Interviewer: How does an antibody grip a patch rich in lysine and arginine, with exposed glycines and little hydrophobic surface? That is the problem posed by this RNA-binding S4 domain-containing protein from the Terrabacteria group.

The target sequence is: METKPYITLQQALKKYNLVSTGGEAKFVIQNGEVKVDGILETRRGRKLYGGETITYAAQKVVVKDVD

The starting antibody Fv is: VH: QITLKESGPTLVKPTQTLTLTCTFSGFSLSDDLVDVSWIRQPPGKALEWLASITDDDYEFNNPSLKSRLTVTKDTSKNQVVLTMTNMDPVDTATYYCARDIDTEDLPDAIDIWGQGTLVTVSS VL: DIQMTQSPSSLSTSVGDRVTITCRASQDNGNPVAWYQQKPGKAPKLLIYATSNLLSGVASRFSGSGSGTDFTFTISSLQPEDVATYFCQQHSGLIATFGQGTKLEIK

Folding the sequences together gives this model.
Amino acid sequence: METKPYITLQQALKKYNLVSTGGEAKFVIQNGEVKVDGILETRRGRKLYGGETITYAAQKVVVKDVD
Amino acid sequence: QITLKESGPTLVKPTQTLTLTCTFSGFSLSDDLVDVSWIRQPPGKALEWLASITDDDYEFNNPSLKSRLTVTKDTSKNQVVLTMTNMDPVDTATYYCARDIDTEDLPDAIDIWGQGTLVTVSS
Amino acid sequence: DIQMTQSPSSLSTSVGDRVTITCRASQDNGNPVAWYQQKPGKAPKLLIYATSNLLSGVASRFSGSGSGTDFTFTISSLQPEDVATYFCQQHSGLIATFGQGTKLEIK
Repeated sequence: METKPYITLQQALKKYNLVSTGGEAKFVIQNGEVKVDGILETRRGRKLYGGETITYAAQKVVVKDVD
Repeated sequence: QITLKESGPTLVKPTQTLTLTCTFSGFSLSDDLVDVSWIRQPPGKALEWLASITDDDYEFNNPSLKSRLTVTKDTSKNQVVLTMTNMDPVDTATYYCARDIDTEDLPDAIDIWGQGTLVTVSS
Repeated sequence: DIQMTQSPSSLSTSVGDRVTITCRASQDNGNPVAWYQQKPGKAPKLLIYATSNLLSGVASRFSGSGSGTDFTFTISSLQPEDVATYFCQQHSGLIATFGQGTKLEIK
């Protein structure tokens, strides 16, 4: 079965050391502090497939190596 | 079938510590993006969120009650435990545990609730 | 902290009537609202998530709308089984805040 690999926004924030825990991820995402491709994202479970830009705390990170 | 069930004492004396256990079936507490919340409702009154614990064991508590609350999780038993110290008659309420989920398709939802357990605090 | 204020606190109306319940957040944090139905002696049941999305299996007479600080829950044609208390809820950061509830009765 073929599925497109992804990482969730919560997982990406942890992967790139923008947050330390899922609780911190929940706080900053639901408090409106995170953008994906320049657009506010409030869903921890937002799927990211690679190439998206995460903006948080004056940092920009491009999602890589999802597969 | 996903179910949650609260268990613990139904009568507690003032100043005692309440311990409630939430037992889950039909899903794993180790699943990503699954938080567990404890919510209470005094008879005839509004719902009040007490505390949550995240999929990676980070605890968050209602600031007005923070010093009284502890939530722990035992993933191997599929259980979450609420401890609330220094109980008072005003804490008489039905206590619920609930699944708080935040997936892309079901964002920011408390989608499955336990049936609740009434805890009466009286001397 | 976010406060959620529901209006009205109680409502008595007739079968077939349109029911409207509003919920106002004390601040606009950009977050959606969920709506719950609670029948007497039962746990709350999720009806609407993300402000306007019906949970699978929920009757189409229920709907939600709103943005910013003002949110609305509607029953297009009240049925006898809709007698319940309805709650709105929003997260702000880690805090979950519920409205005080709207008790719906049939007169």

Designer: It starts with heavy-chain carboxylates facing target Lys14, Lys26 and Arg44, and aromatic rings against target Gly23. Numbering runs sequentially along each chain, without an antibody scheme. All structures and binding outcomes here are computational estimates, and none has been measured.

Interviewer: The first trial combines heavy-chain Asp35→Glu and Asp55→Ala with light-chain Gly93→Arg. What happens?

Designer: Predicted binding is essentially unchanged, so the start remains the parent sequence. In CDR-H1, Glu35 keeps the salt bridges to target Lys26 and Arg44, while Ala55 in CDR-H2 gives up a hydrogen bond to target Gln10. The new arginine only grazes target Asn31. Elsewhere, heavy-chain Asp32 gains a salt bridge and heavy-chain Asp100 loses one, so the effects may cancel.

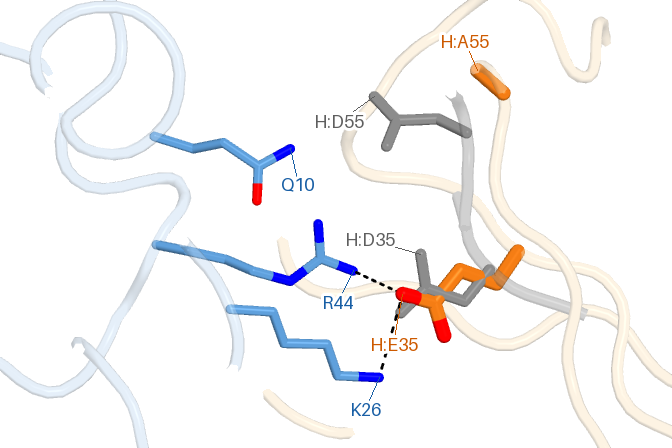
Heavy-chain Asp35→Glu and Asp55→Ala, with old side chains gray, new ones orange, and target Gln10, Lys26 and Arg44 blue. Only one of the repeated predictions is pictured each time, with dashes for its possible hydrogen bonds; the discussion ignores those that don't recur across predictions.

Interviewer: What about light-chain Gly93→Ala alone?

Designer: It is predicted to stabilize the complex and enters the parent sequence. This CDR-L3 position only brushes target Phe27 and Gln30 before and after, so contacts don't explain the gain. Alanine may restrict the loop's flexibility.

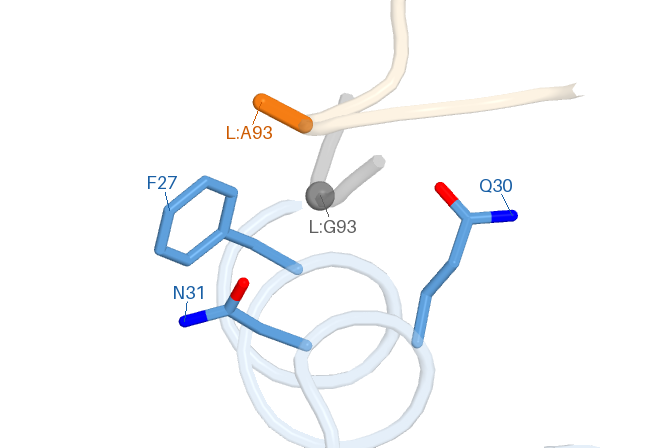
Light-chain Gly93→Ala beside target Phe27, Gln30 and Asn31.

Interviewer: And heavy-chain Asp56→Ser and Asp102→Tyr with light-chain Leu94→Gln?

Designer: That scores far below the parent sequence. The aspartates had paired with target Lys14 and Arg44, respectively, and the leucine lay against target Lys26 and Phe27. The variant cannot be placed reliably, so lost charge pairing is only a possible cause.

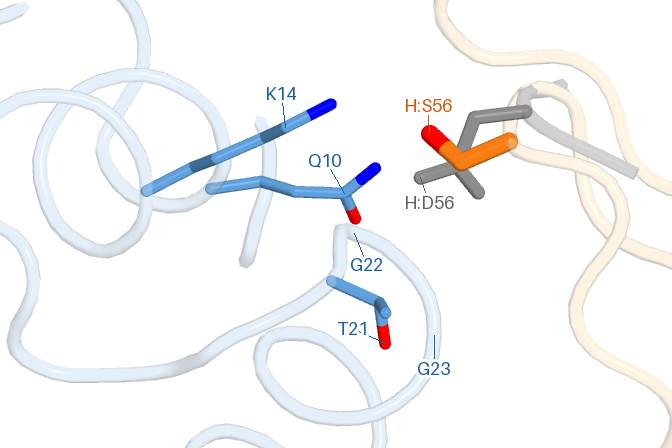
Heavy-chain Asp56→Ser near target Lys14 and Gly22.

Interviewer: How does heavy-chain Phe60→Gln fare?

Designer: Predicted binding is reduced. The CDR-H2 ring just reaches target Lys26, whereas glutamine makes no lasting contact. So faint a contact explains little, though the ring may also support its own loop.

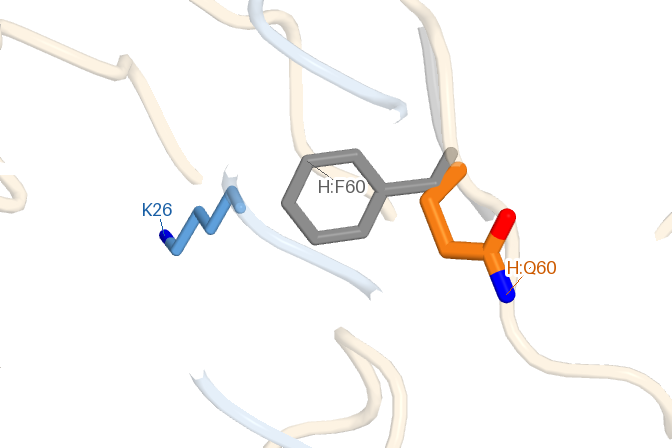
Heavy-chain Phe60→Gln beside target Lys26.

Interviewer: What comes of heavy-chain Asp35→Leu, Asp56→Asn and Tyr58→Phe?

Designer: They are computed to be strongly unfavorable, leaving no dependable binding arrangement. Neutral replacements cannot keep Asp35's salt bridges to target Lys26 and Arg44, or Asp56's to target Lys14. The ring that covered target Gly23 also loses its hydroxyl. Charge loss is a plausible cause, but no mutation is isolated.

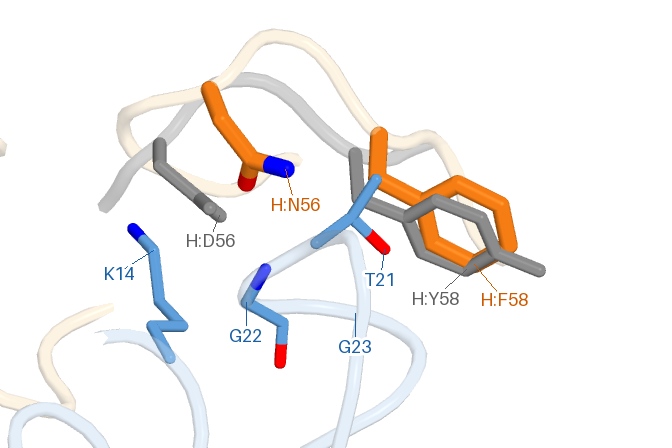
Heavy-chain Asp56→Asn and Tyr58→Phe, laid onto the earlier pose, near target Lys14, Gly22 and Gly23.

Interviewer: Consider heavy-chain Asp56→Gln and Glu104→Trp with light-chain His91→Asp.

Designer: This variant underperforms badly in silico, and its placement is uncertain. In the parent sequence, Glu104 of CDR-H3 lies along target Arg46 and Lys47 and hydrogen-bonds to the latter's backbone, a role tryptophan probably fills poorly. The charge facing target Lys14 also goes, while the histidine had only skimmed target Gln30.

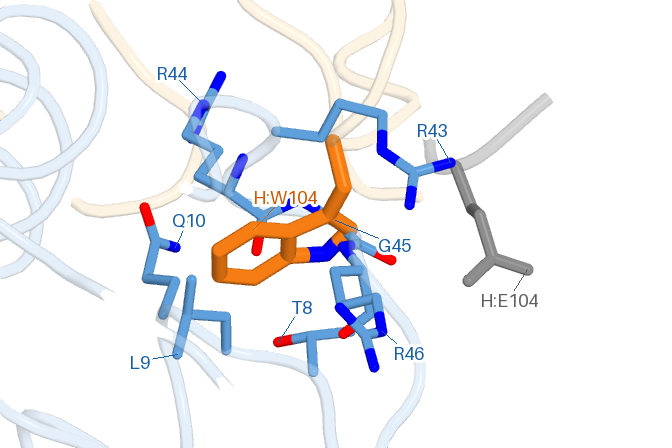
Heavy-chain Glu104→Trp, laid onto the earlier pose, near target Arg43, Arg44, Gly45 and Arg46.

Interviewer: What of heavy-chain Thr54→Gln, Tyr58→His and Glu104→Tyr?

Designer: Together they are predicted to destabilize the complex greatly. Thr54 had no persistent target contact, but Tyr58 rested on target Gly23 and Glu104 held the backbone of target Lys47. Without a trustworthy model of the variant, the blame cannot be divided.

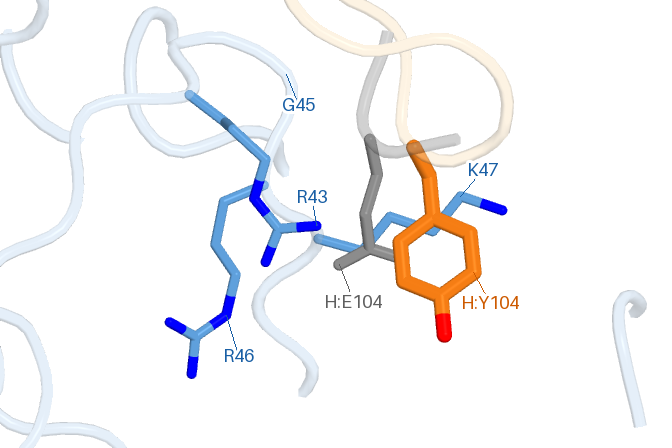
Heavy-chain Glu104→Tyr with target Arg43, Arg46 and Lys47.

Interviewer: And heavy-chain Asp55→Glu and Asp108→Ser with light-chain Leu94→Gly?

Designer: Predicted binding is greatly improved, and all three join the parent sequence. Light-chain Gly94 sheds leucine's packing against target Lys26 and Phe27 but keeps its backbone hydrogen bond to target Gln30. Heavy-chain Glu55 loses aspartate's links to target Gln10 and Arg44, and heavy-chain position 108 still only grazes Gln30.

Elsewhere in the heavy chain, Asp32 gains backbone hydrogen bonds to target Gln10 and Arg44, Phe60 settles against target Gly23, and Asp56 loses its salt bridge to target Lys14. Removing the leucine may let the antibody seat differently, but the credit belongs to the whole set.

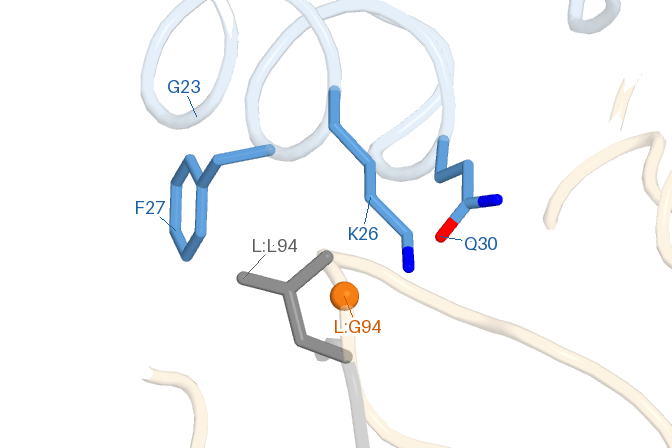
Light-chain Leu94→Gly beside target Lys26, Phe27 and Gln30.

Interviewer: What does heavy-chain Leu106→Tyr do?

Designer: It scores below the new parent sequence. Neither side chain engages the target consistently, so the contacts offer no explanation. An effect on the shape of CDR-H3 is possible.

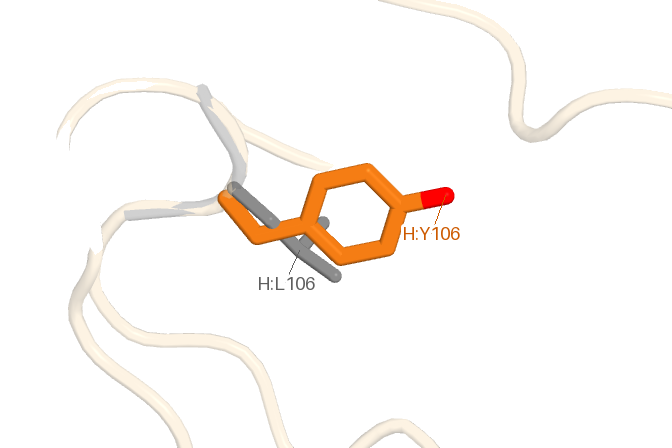
Heavy-chain Leu106→Tyr, with no target residue close enough to draw.

Interviewer: How about heavy-chain Asp32→Glu?

Designer: Predicted binding is about the same, and aspartate stays. The backbone hydrogen bonds to target Gln10 and Arg44 persist, while the longer side chain swaps a hydrogen bond to target Gln11 for a salt bridge to target Lys14. It appears to be an even trade.

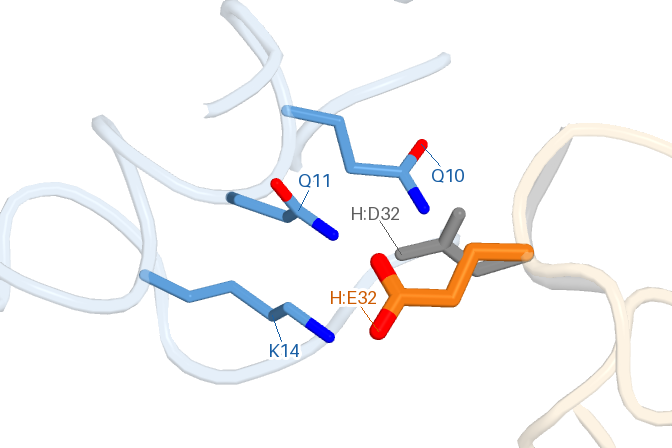
Heavy-chain Asp32→Glu with target Gln10, Gln11 and Lys14.

Interviewer: And heavy-chain Asp32→Gln, Tyr58→His and Glu104→Tyr together?

Designer: The combination is computed to be unfavorable. Gln32 preserves aspartate's hydrogen bonds, and His58 still covers target Gly23. Tyr104 leans on target Lys47 but loses the hydrogen bonds to target Arg43 and Lys47 and the packing against Arg46. That points toward position 104, although the trial doesn't isolate it.

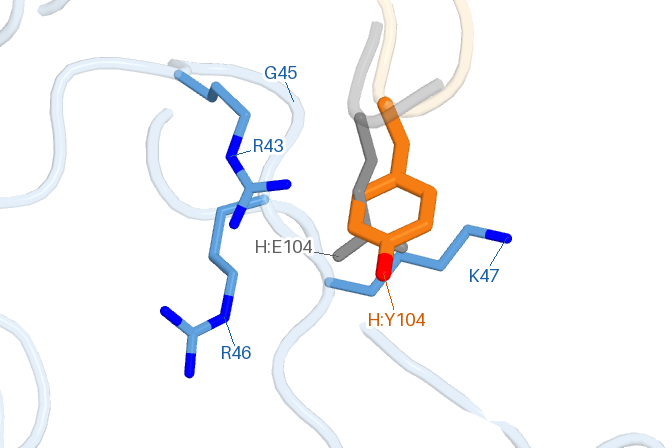
Heavy-chain Glu104→Tyr near target Arg43, Gly45, Arg46 and Lys47.

Interviewer: What happens with heavy-chain Asp102→Tyr by itself?

Designer: Predicted binding is sharply reduced. In CDR-H3, tyrosine retains the packing against target Arg44 and the backbone hydrogen bond with target Gly45, and even adds a hydrogen bond and packing with target Gln10. But the salt bridge to Arg44 is gone. The added contacts apparently cannot make up for the lost charge, the extra bulk, or both.

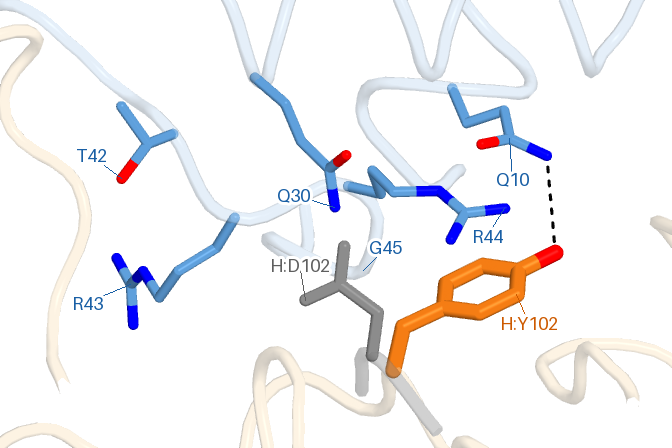
Heavy-chain Asp102→Tyr among target Gln10, Arg44 and Gly45.

Interviewer: Take heavy-chain Thr54→Asn, Phe60→Val and Pro107→Lys.

Designer: They score far below the parent sequence, with no reliable docking. By now Phe60 spans target Gly23, Lys26 and Phe27, Pro107 rests against target Arg43, and Thr54 only brushes Gly23. Valine may be too short to replace the ring, and lysine may be repelled by the arginine.

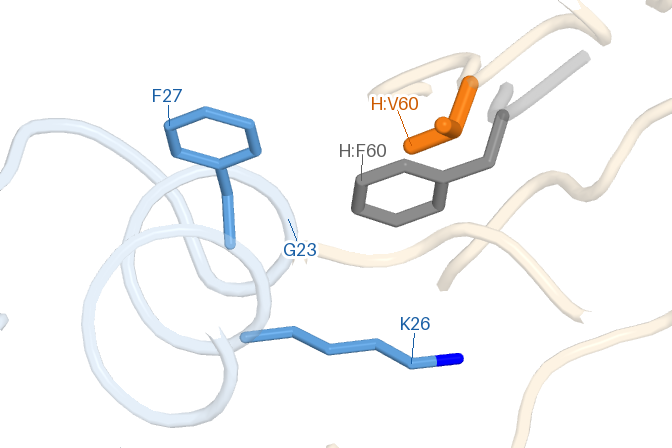
Heavy-chain Phe60→Val facing target Gly23, Lys26 and Phe27.

Interviewer: Where do heavy-chain Asp32→Arg, Phe60→Tyr and Glu104→Tyr lead?

Designer: They are predicted to destabilize the complex severely, and the new contacts cannot be read with confidence. The carboxylates that bonded to target Gln11 and Lys47 disappear, and the ring against target Phe27 gains a hydroxyl. A more positive antibody probably suits this basic surface poorly.

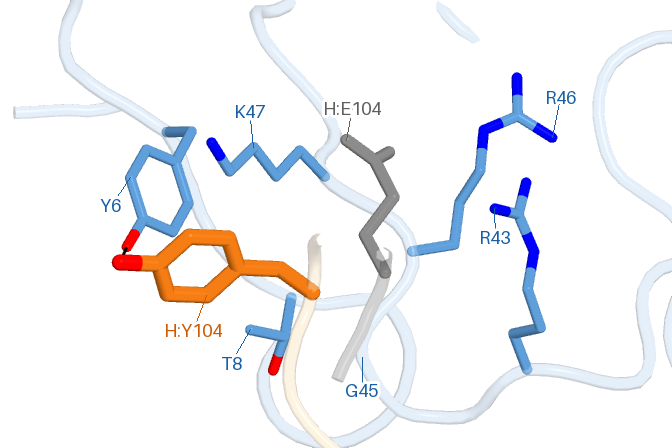
Heavy-chain Glu104→Tyr with target Tyr6, Thr8, Arg46 and Lys47.

Interviewer: And heavy-chain Thr103→Pro?

Designer: It scores roughly level with the parent sequence and is not kept. Threonine makes only glancing contact with target Gly45, and proline makes none that lasts. The loop seems to tolerate a constrained residue here.

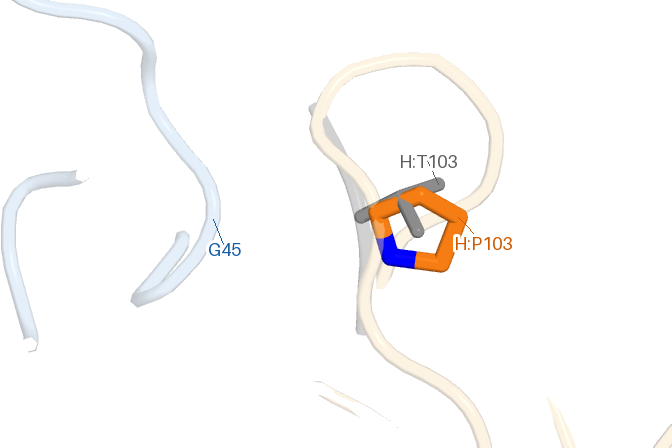
Heavy-chain Thr103→Pro beside target Gly45.

Interviewer: What about heavy-chain Leu33→Gly?

Designer: It underperforms in silico. Leucine fits against target Arg44 and Gly45, whereas glycine merely skims target Gln10 and Arg44. Heavy-chain Asp32 and light-chain Gly30 lose their backbone hydrogen bonds to the target, and new contacts with target Thr8, Gln10 and Gln11 apparently don't compensate. The leucine probably helps position CDR-H1 as well as filling space.

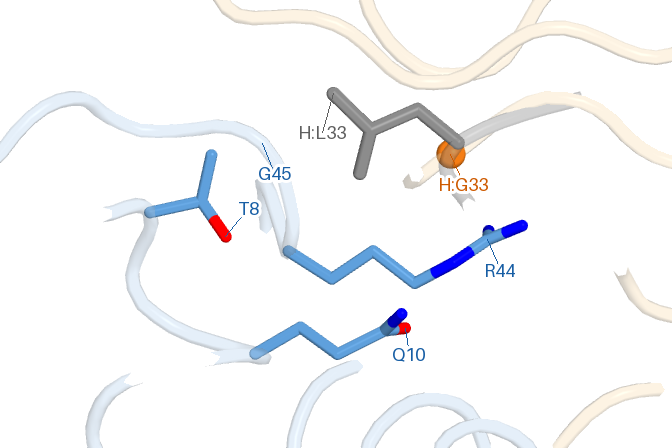
Heavy-chain Leu33→Gly near target Gln10, Arg44 and Gly45.

Interviewer: Which design comes out best overall?

Designer: The one carrying heavy-chain Asp55→Glu and Asp108→Ser with light-chain Gly93→Ala and Leu94→Gly. Its predicted binding is greatly improved over the start, and its interface is modelled with confidence.

Its sequence is: VH: QITLKESGPTLVKPTQTLTLTCTFSGFSLSDDLVDVSWIRQPPGKALEWLASITEDDYEFNNPSLKSRLTVTKDTSKNQVVLTMTNMDPVDTATYYCARDIDTEDLPSAIDIWGQGTLVTVSS VL: DIQMTQSPSSLSTSVGDRVTITCRASQDNGNPVAWYQQKPGKAPKLLIYATSNLLSGVASRFSGSGSGTDFTFTISSLQPEDVATYFCQQHSAGIATFGQGTKLEIK

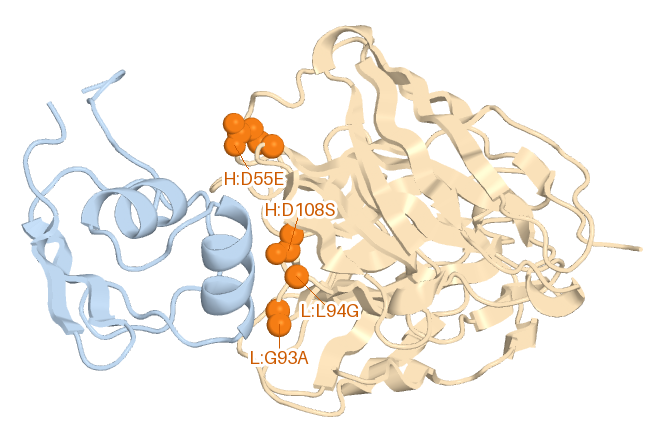
The whole final complex, with the target pale blue, the binder pale orange, and side chains that differ from the start as orange spheres.

Interviewer: So what does this target want from a binder?

Designer: The predictions favor well-placed heavy-chain carboxylates: Asp102 against target Arg44, Asp35 bridging target Lys26 and Arg44, and Glu104 at the backbone of target Lys47. The evidence is clearest for Asp102, since the other two change only in combinations. Heavy-chain position 32 accepts either acid.

Around those charges, they favor heavy-chain Leu33 against target Arg44 and Gly45, and the ring of heavy-chain Phe60 on the target helix bearing Gly23 and Phe27, with heavy-chain Tyr58 and Pro107 adding packing. Small residues appear to suit light-chain positions 93 and 94, whose backbones bond to target Gln30. The predictions disfavor swapping the CDR-H3 acids at 102 and 104 or heavy-chain Leu106 for aromatics, shrinking heavy-chain Leu33 or Phe60, and, less certainly, adding positive charge opposite the target's own.